Q: The target is a DUF1311 domain-containing protein from Morganellaceae: MMKKYLASIMFPLLISSPLAIADTKQDEQYNNLKPIASDIFKRSVALAEGADDSYQSLKYTDDKTVWRKARDERRALSVDEKKLGDGLSSPFRYCIHLSAQSRLLWGQAIPEGKIDVSTFKSYLTAKKDCEDQLNNPPEDKSNLRAVEL

The starting minibinder is: LKARALINEDAPDVKIEVKLNGPTFVTLTITFPDGSRTVKRTFRHDPDDDLAFAKVEYFDPDGDDDDDADDAPVTPFEVLVER

A: All structures and binding outcomes here come from computation, and none has been measured.

Q: What does Ala3→Tyr + Ala5→Leu + Asp46→Trp do to the binder?

A: Predicted affinity is much lower. Both alanines sit in the first strand, hydrogen bonding to the target's backbone at Leu149 and Val147, while Asp46, in a loop, forms a salt bridge with target Arg74. The candidate has no reliable bound structure. Crowding or the missing charge could be responsible, so the starting design remains the reference.

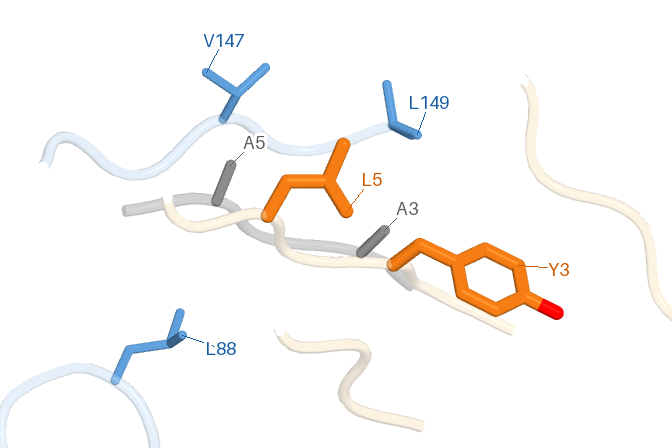
Ala3→Tyr and Ala5→Leu near target Val147 and Leu149, with old side chains gray, new ones orange and target residues blue. The close-ups each come from a single predicted structure, whose polar contacts are dashed; a bond that most other predictions lack is treated as absent in the text.

Q: And Asp13→Arg + His45→Leu + Glu78→Asp?

A: Predicted affinity increases, making this the reference. In the sixth strand, Asp78 keeps glutamate's salt bridge to target Arg93 and hydrogen bond to Tyr94. Of the loop residues, Leu45 has no lasting contact, and Arg13 approaches the target's like-charged Arg145. New packing appears elsewhere, including binder Val18 against target Leu149, but no single change can be credited.

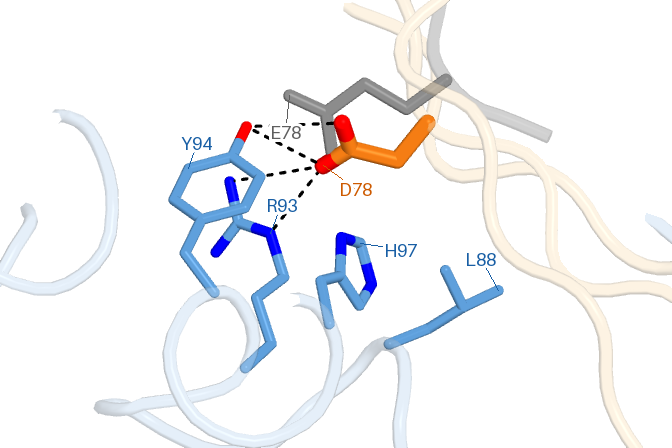
Glu78→Asp beside target Arg93, Tyr94 and His97.

Q: What about Leu80→Glu?

A: It is predicted to be helpful and is carried forward. This sixth-strand leucine rested on target Gly87 and Leu88. Glutamate keeps the Leu88 contact but brings negative charge near Asp86, so local chemistry hardly explains the gain. It may come from elsewhere: binder Asp10 and Phe53 gain hydrogen bonds to target Asn143 and Gln101, respectively.

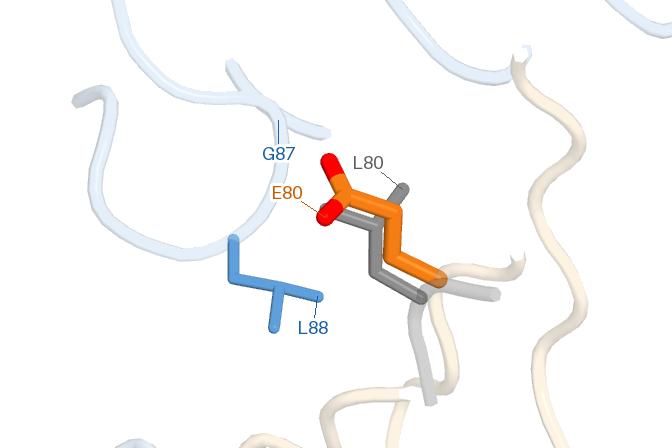
Leu80→Glu beside target Gly87 and Leu88.

Q: How does Glu80→Asn compare?

A: Predicted affinity decreases sharply. Asparagine still touches target Leu88 and removes the like-charge pairing, yet binder Arg44 loses its salt bridge to target Glu112. The link between these sites is unclear. Glu80 stays.

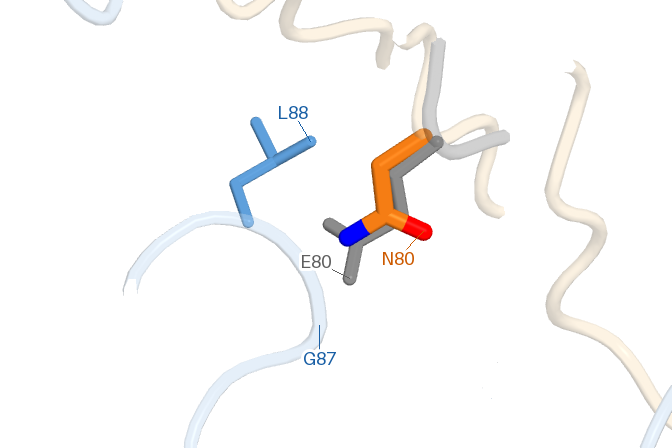
Glu80→Asn beside target Gly87 and Leu88.

Q: What happens with Ile16→Met?

A: This is predicted to diminish binding, so Ile16 stays. Both side chains reach from the second strand to target Leu149. The stiffer, branched isoleucine may suit a strand better, though the contacts do not show why it is preferred.

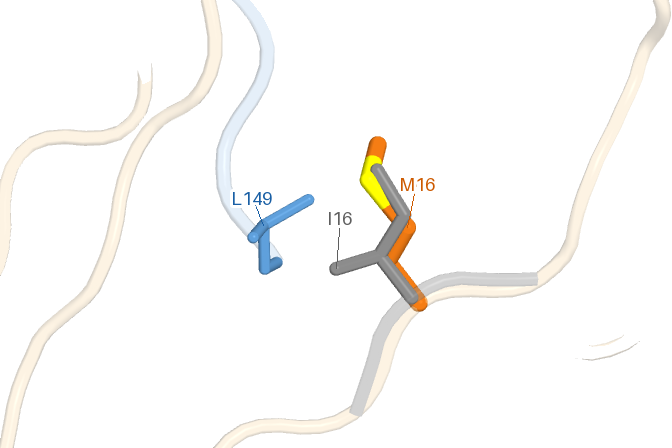
Ile16→Met beside target Leu149.

Q: And Ile7→Val?

A: Predicted affinity is far lower, and the reference stands. In the first strand, Ile7 hydrogen bonds to the backbone of target Arg145 and lies against Val147. With valine, no dependable complex emerges. It is only one carbon smaller, suggesting that this position needs enough hydrophobic bulk to cover Val147.

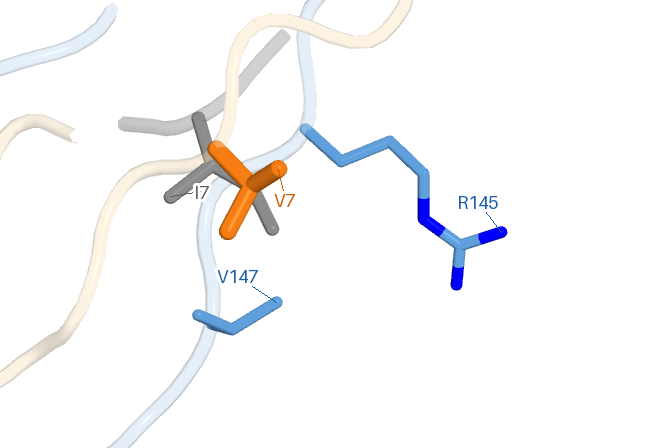
Ile7→Val beside target Arg145 and Val147.

Q: How does Arg4→Asp + Arg44→Gly + Phe53→Met fare?

A: The candidate is predicted to be very harmful and is dropped. Arg4, in the first strand, pairs with target Asp86, and Arg44, in the fourth, with Glu112. Phe53, in the fifth, nestles against target Gly87, Ile96, His97 and Ala100. A reversed charge, a removed side chain and a lost ring together leave the binding mode uncertain, with no way to divide the blame.

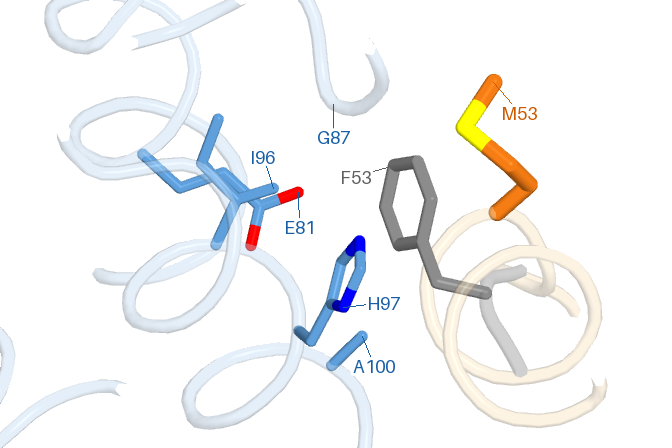
Phe53→Met near target Gly87, Ile96, His97 and Ala100.

Q: What does Asn8→Lys do?

A: Predicted affinity decreases, so Asn8 stays. This first-strand asparagine only grazes target Asn143 and Leu144. Lysine leans more fully on Leu144, but binder Asp10 loses its hydrogen bond to Asn143, which may outweigh the added packing.

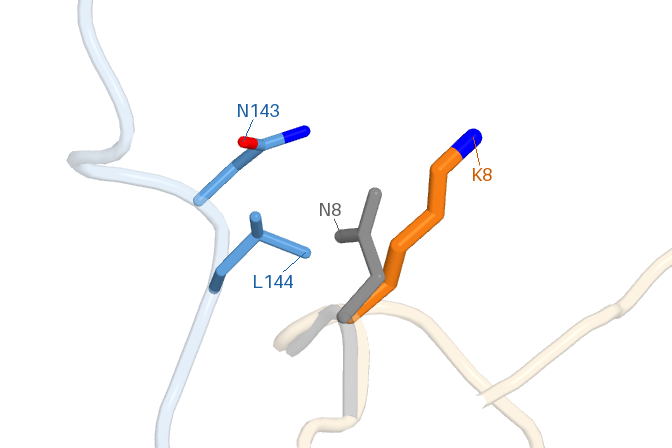
Asn8→Lys beside target Asn143 and Leu144.

Q: What about Arg44→Asn?

A: It is predicted to diminish binding greatly and is not kept. Arginine lies along target Leu104 and Gln108 and pairs its charged tip with Glu112. Short, neutral asparagine probably cannot do both jobs, and the binder finds no convincing placement.

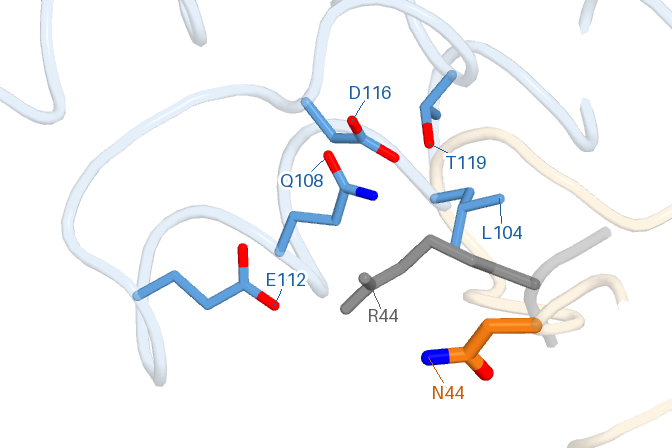
Arg44→Asn near target Leu104, Gln108 and Glu112.

Q: And Arg4→Met?

A: Predicted affinity is much lower, so Arg4 stays. Arginine touches target Leu88 as well as pairing with Asp86. Methionine offers a long hydrophobic chain but no charge, and the complex becomes uncertain, suggesting that the salt bridge matters.

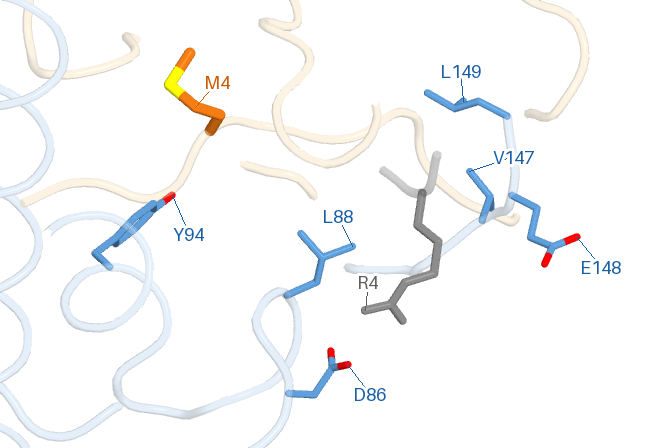
Arg4→Met near target Asp86 and Leu88.

Q: What comes of Phe53→Gln?

A: This is predicted to be strongly harmful, and the reference is unchanged. The phenyl ring covers the target's helical surface around Ile96, His97 and Ala100. Flexible, polar glutamine gives no trustworthy bound structure, plausibly because that patch needs a broad, flat partner.

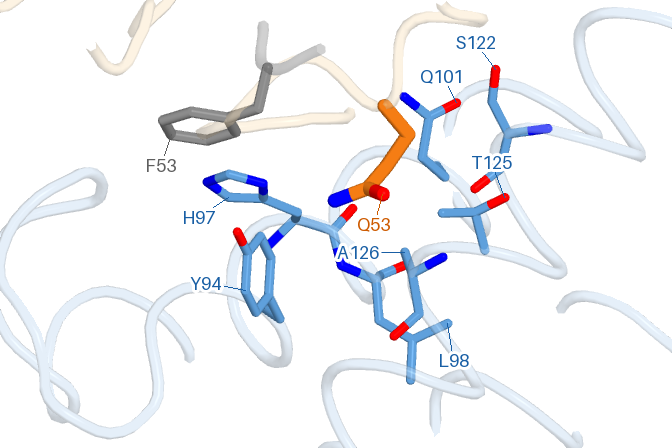
Phe53→Gln near target Tyr94, His97 and Gln101.

Q: How about Arg4→Val + Asn8→Tyr + Asp48→Ser?

A: Predicted affinity decreases steeply, and the candidate is set aside. It removes the charges that pair Arg4 with target Asp86 and loop residue Asp48 with target Arg74, and adds a ring near Leu144. The binding mode is unresolved. Losing Arg4 could suffice, judging by methionine, so little is learned about the other changes.

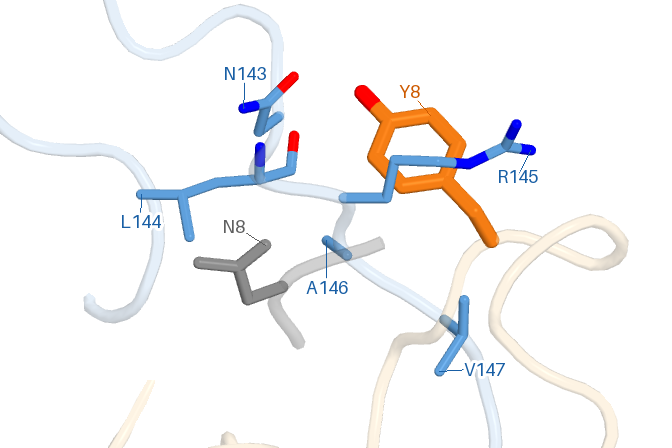
Asn8→Tyr near target Asn143, Leu144 and Arg145.

Q: And Asn8→Phe + Arg44→Leu + Glu80→Asp?

A: Together they are predicted to diminish binding severely, and none is kept. Leucine cannot form Arg44's salt bridge to target Glu112, aspartate shortens the side chain on Leu88, and phenylalanine adds bulk by Leu144. No clear complex forms. Each position has already proved sensitive alone, so any could contribute.

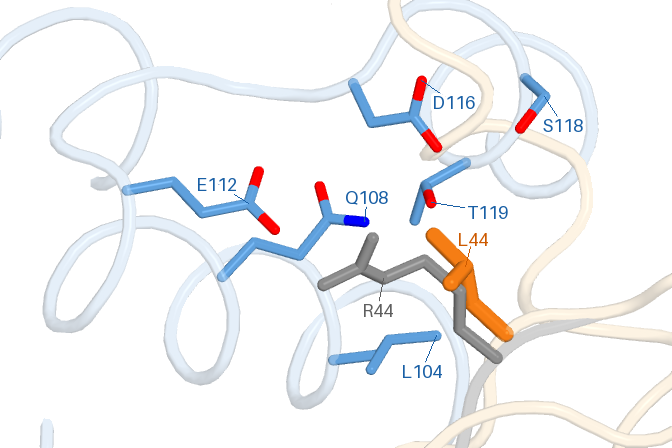
Arg44→Leu near target Leu104, Gln108 and Glu112.

Q: What does Ala3→Asn + Ala5→Gln + Glu9→Arg give?

A: Predicted affinity is far lower, with no settled placement, so the reference holds. Larger polar groups replace the alanines against target Leu149. In the adjoining loop, Glu9 had a salt bridge to target Arg145, which arginine would turn into repulsion. Either effect might disturb the strand pairing.

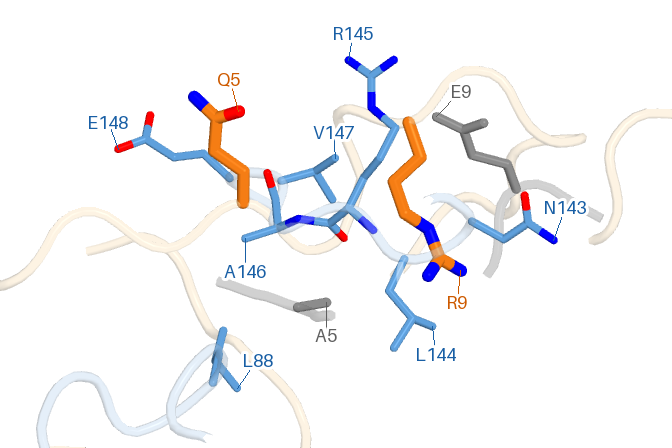
Glu9→Arg and Ala5→Gln along the target stretch from Asn143 to Glu148.

Q: What about Lys55→Thr?

A: Predicted affinity decreases greatly, and Lys55 stays. From the fifth strand, lysine reaches target Asp129 to form a salt bridge. Threonine merely brushes Tyr94, and probably lacks both the length and the charge this site needs.

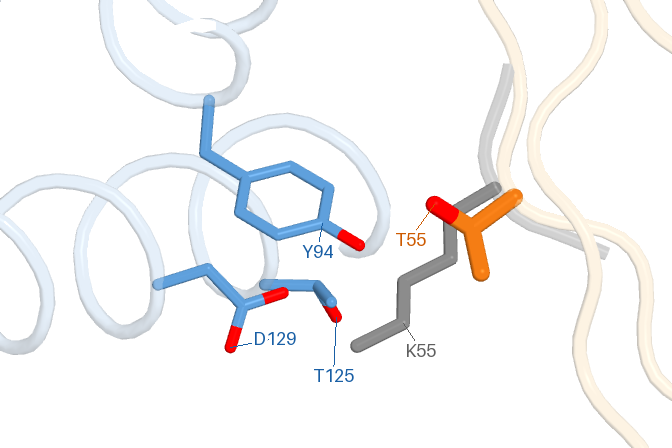
Lys55→Thr near target Tyr94, Thr125 and Asp129.

Q: And Asp10→Glu + Lys55→Tyr + Asp78→Glu?

A: The combination is predicted to be very harmful and is dropped. It lengthens loop residue Asp10, which bonds to target Asn143, and Asp78, which meets Arg93, Tyr94 and His97. It also removes the charge facing Asp129. That loss is a plausible cause, given threonine's result, but the bound structure is too uncertain to tell.

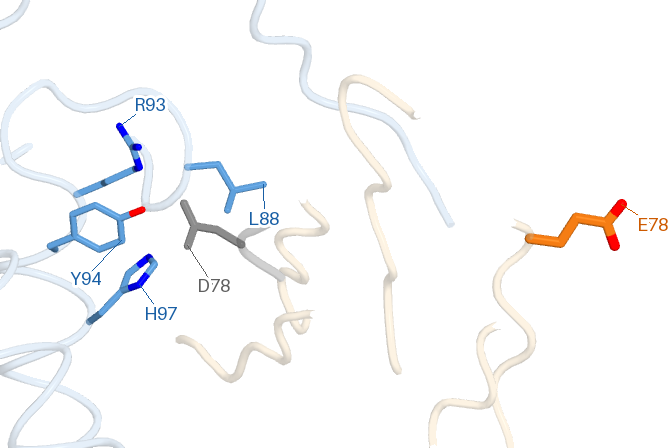
Asp78→Glu near target Arg93, Tyr94 and His97.

Q: How does Ile7→Phe + Phe53→Tyr + Glu57→Arg fare?

A: It is predicted to boost binding and becomes the reference. Phe7 keeps the backbone bond to target Arg145 and the packing on Val147. Tyr53 still covers Gly87, Ile96 and His97, though no longer Ala100. Loop residue Arg57 just skims target Thr125, where glutamate had no lasting contact, and binder Lys55 gains a hydrogen bond to target Tyr94. The result fits a preference for bulk at position 7 and a ring at 53, though neither change is isolated.

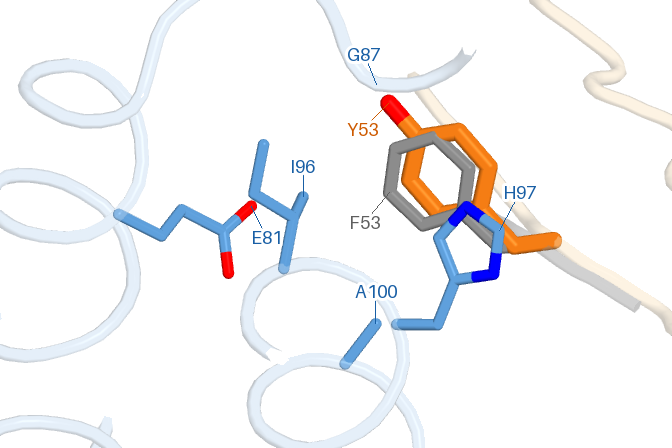
Phe53→Tyr near target Gly87, Ile96, His97 and Ala100.

Q: Which design is best overall?

A: That candidate, whose predicted affinity is much higher than the starting design's and whose modelled interface is confident. It carries Ile7→Phe + Asp13→Arg + His45→Leu + Phe53→Tyr + Glu57→Arg + Glu78→Asp + Leu80→Glu.

Its sequence is: LKARALFNEDAPRVKIEVKLNGPTFVTLTITFPDGSRTVKRTFRLDPDDDLAYAKVRYFDPDGDDDDDADDAPVTPFDVEVER

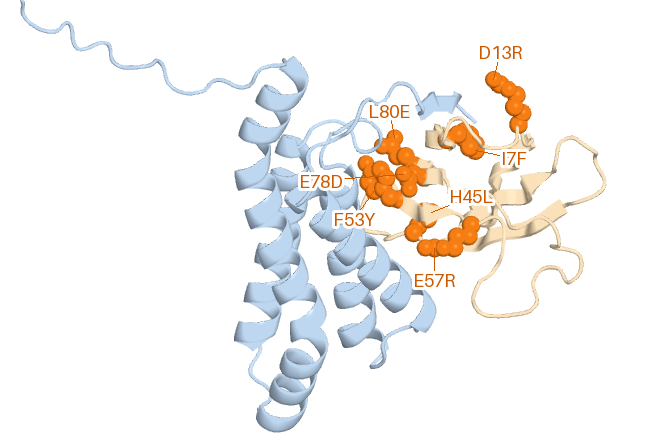
The final complex, with the target pale blue, the binder pale orange and side chains that differ from the start as orange spheres.

Q: What does this target want from a binder?

A: The predictions favor a first strand paired with the target's Arg145 to Leu149 stretch, with a large hydrophobic side chain at binder position 7 and isoleucine at 16. Small residues at 3 and 5 look prudent, although they were changed only in combinations.

They also favor long, positive side chains, with Arg4 facing target Asp86, Arg44 facing Glu112 and Lys55 facing Asp129. An aromatic ring at binder position 53 suits the surface around target Ile96 and His97, an acid at 78 sits well beside Tyr94, and glutamate is preferred at 80 despite the nearby Asp86.

They argue against neutralizing those positive residues, shrinking position 7, replacing the ring at 53 with a polar chain, or placing lysine at 8 or asparagine at 80.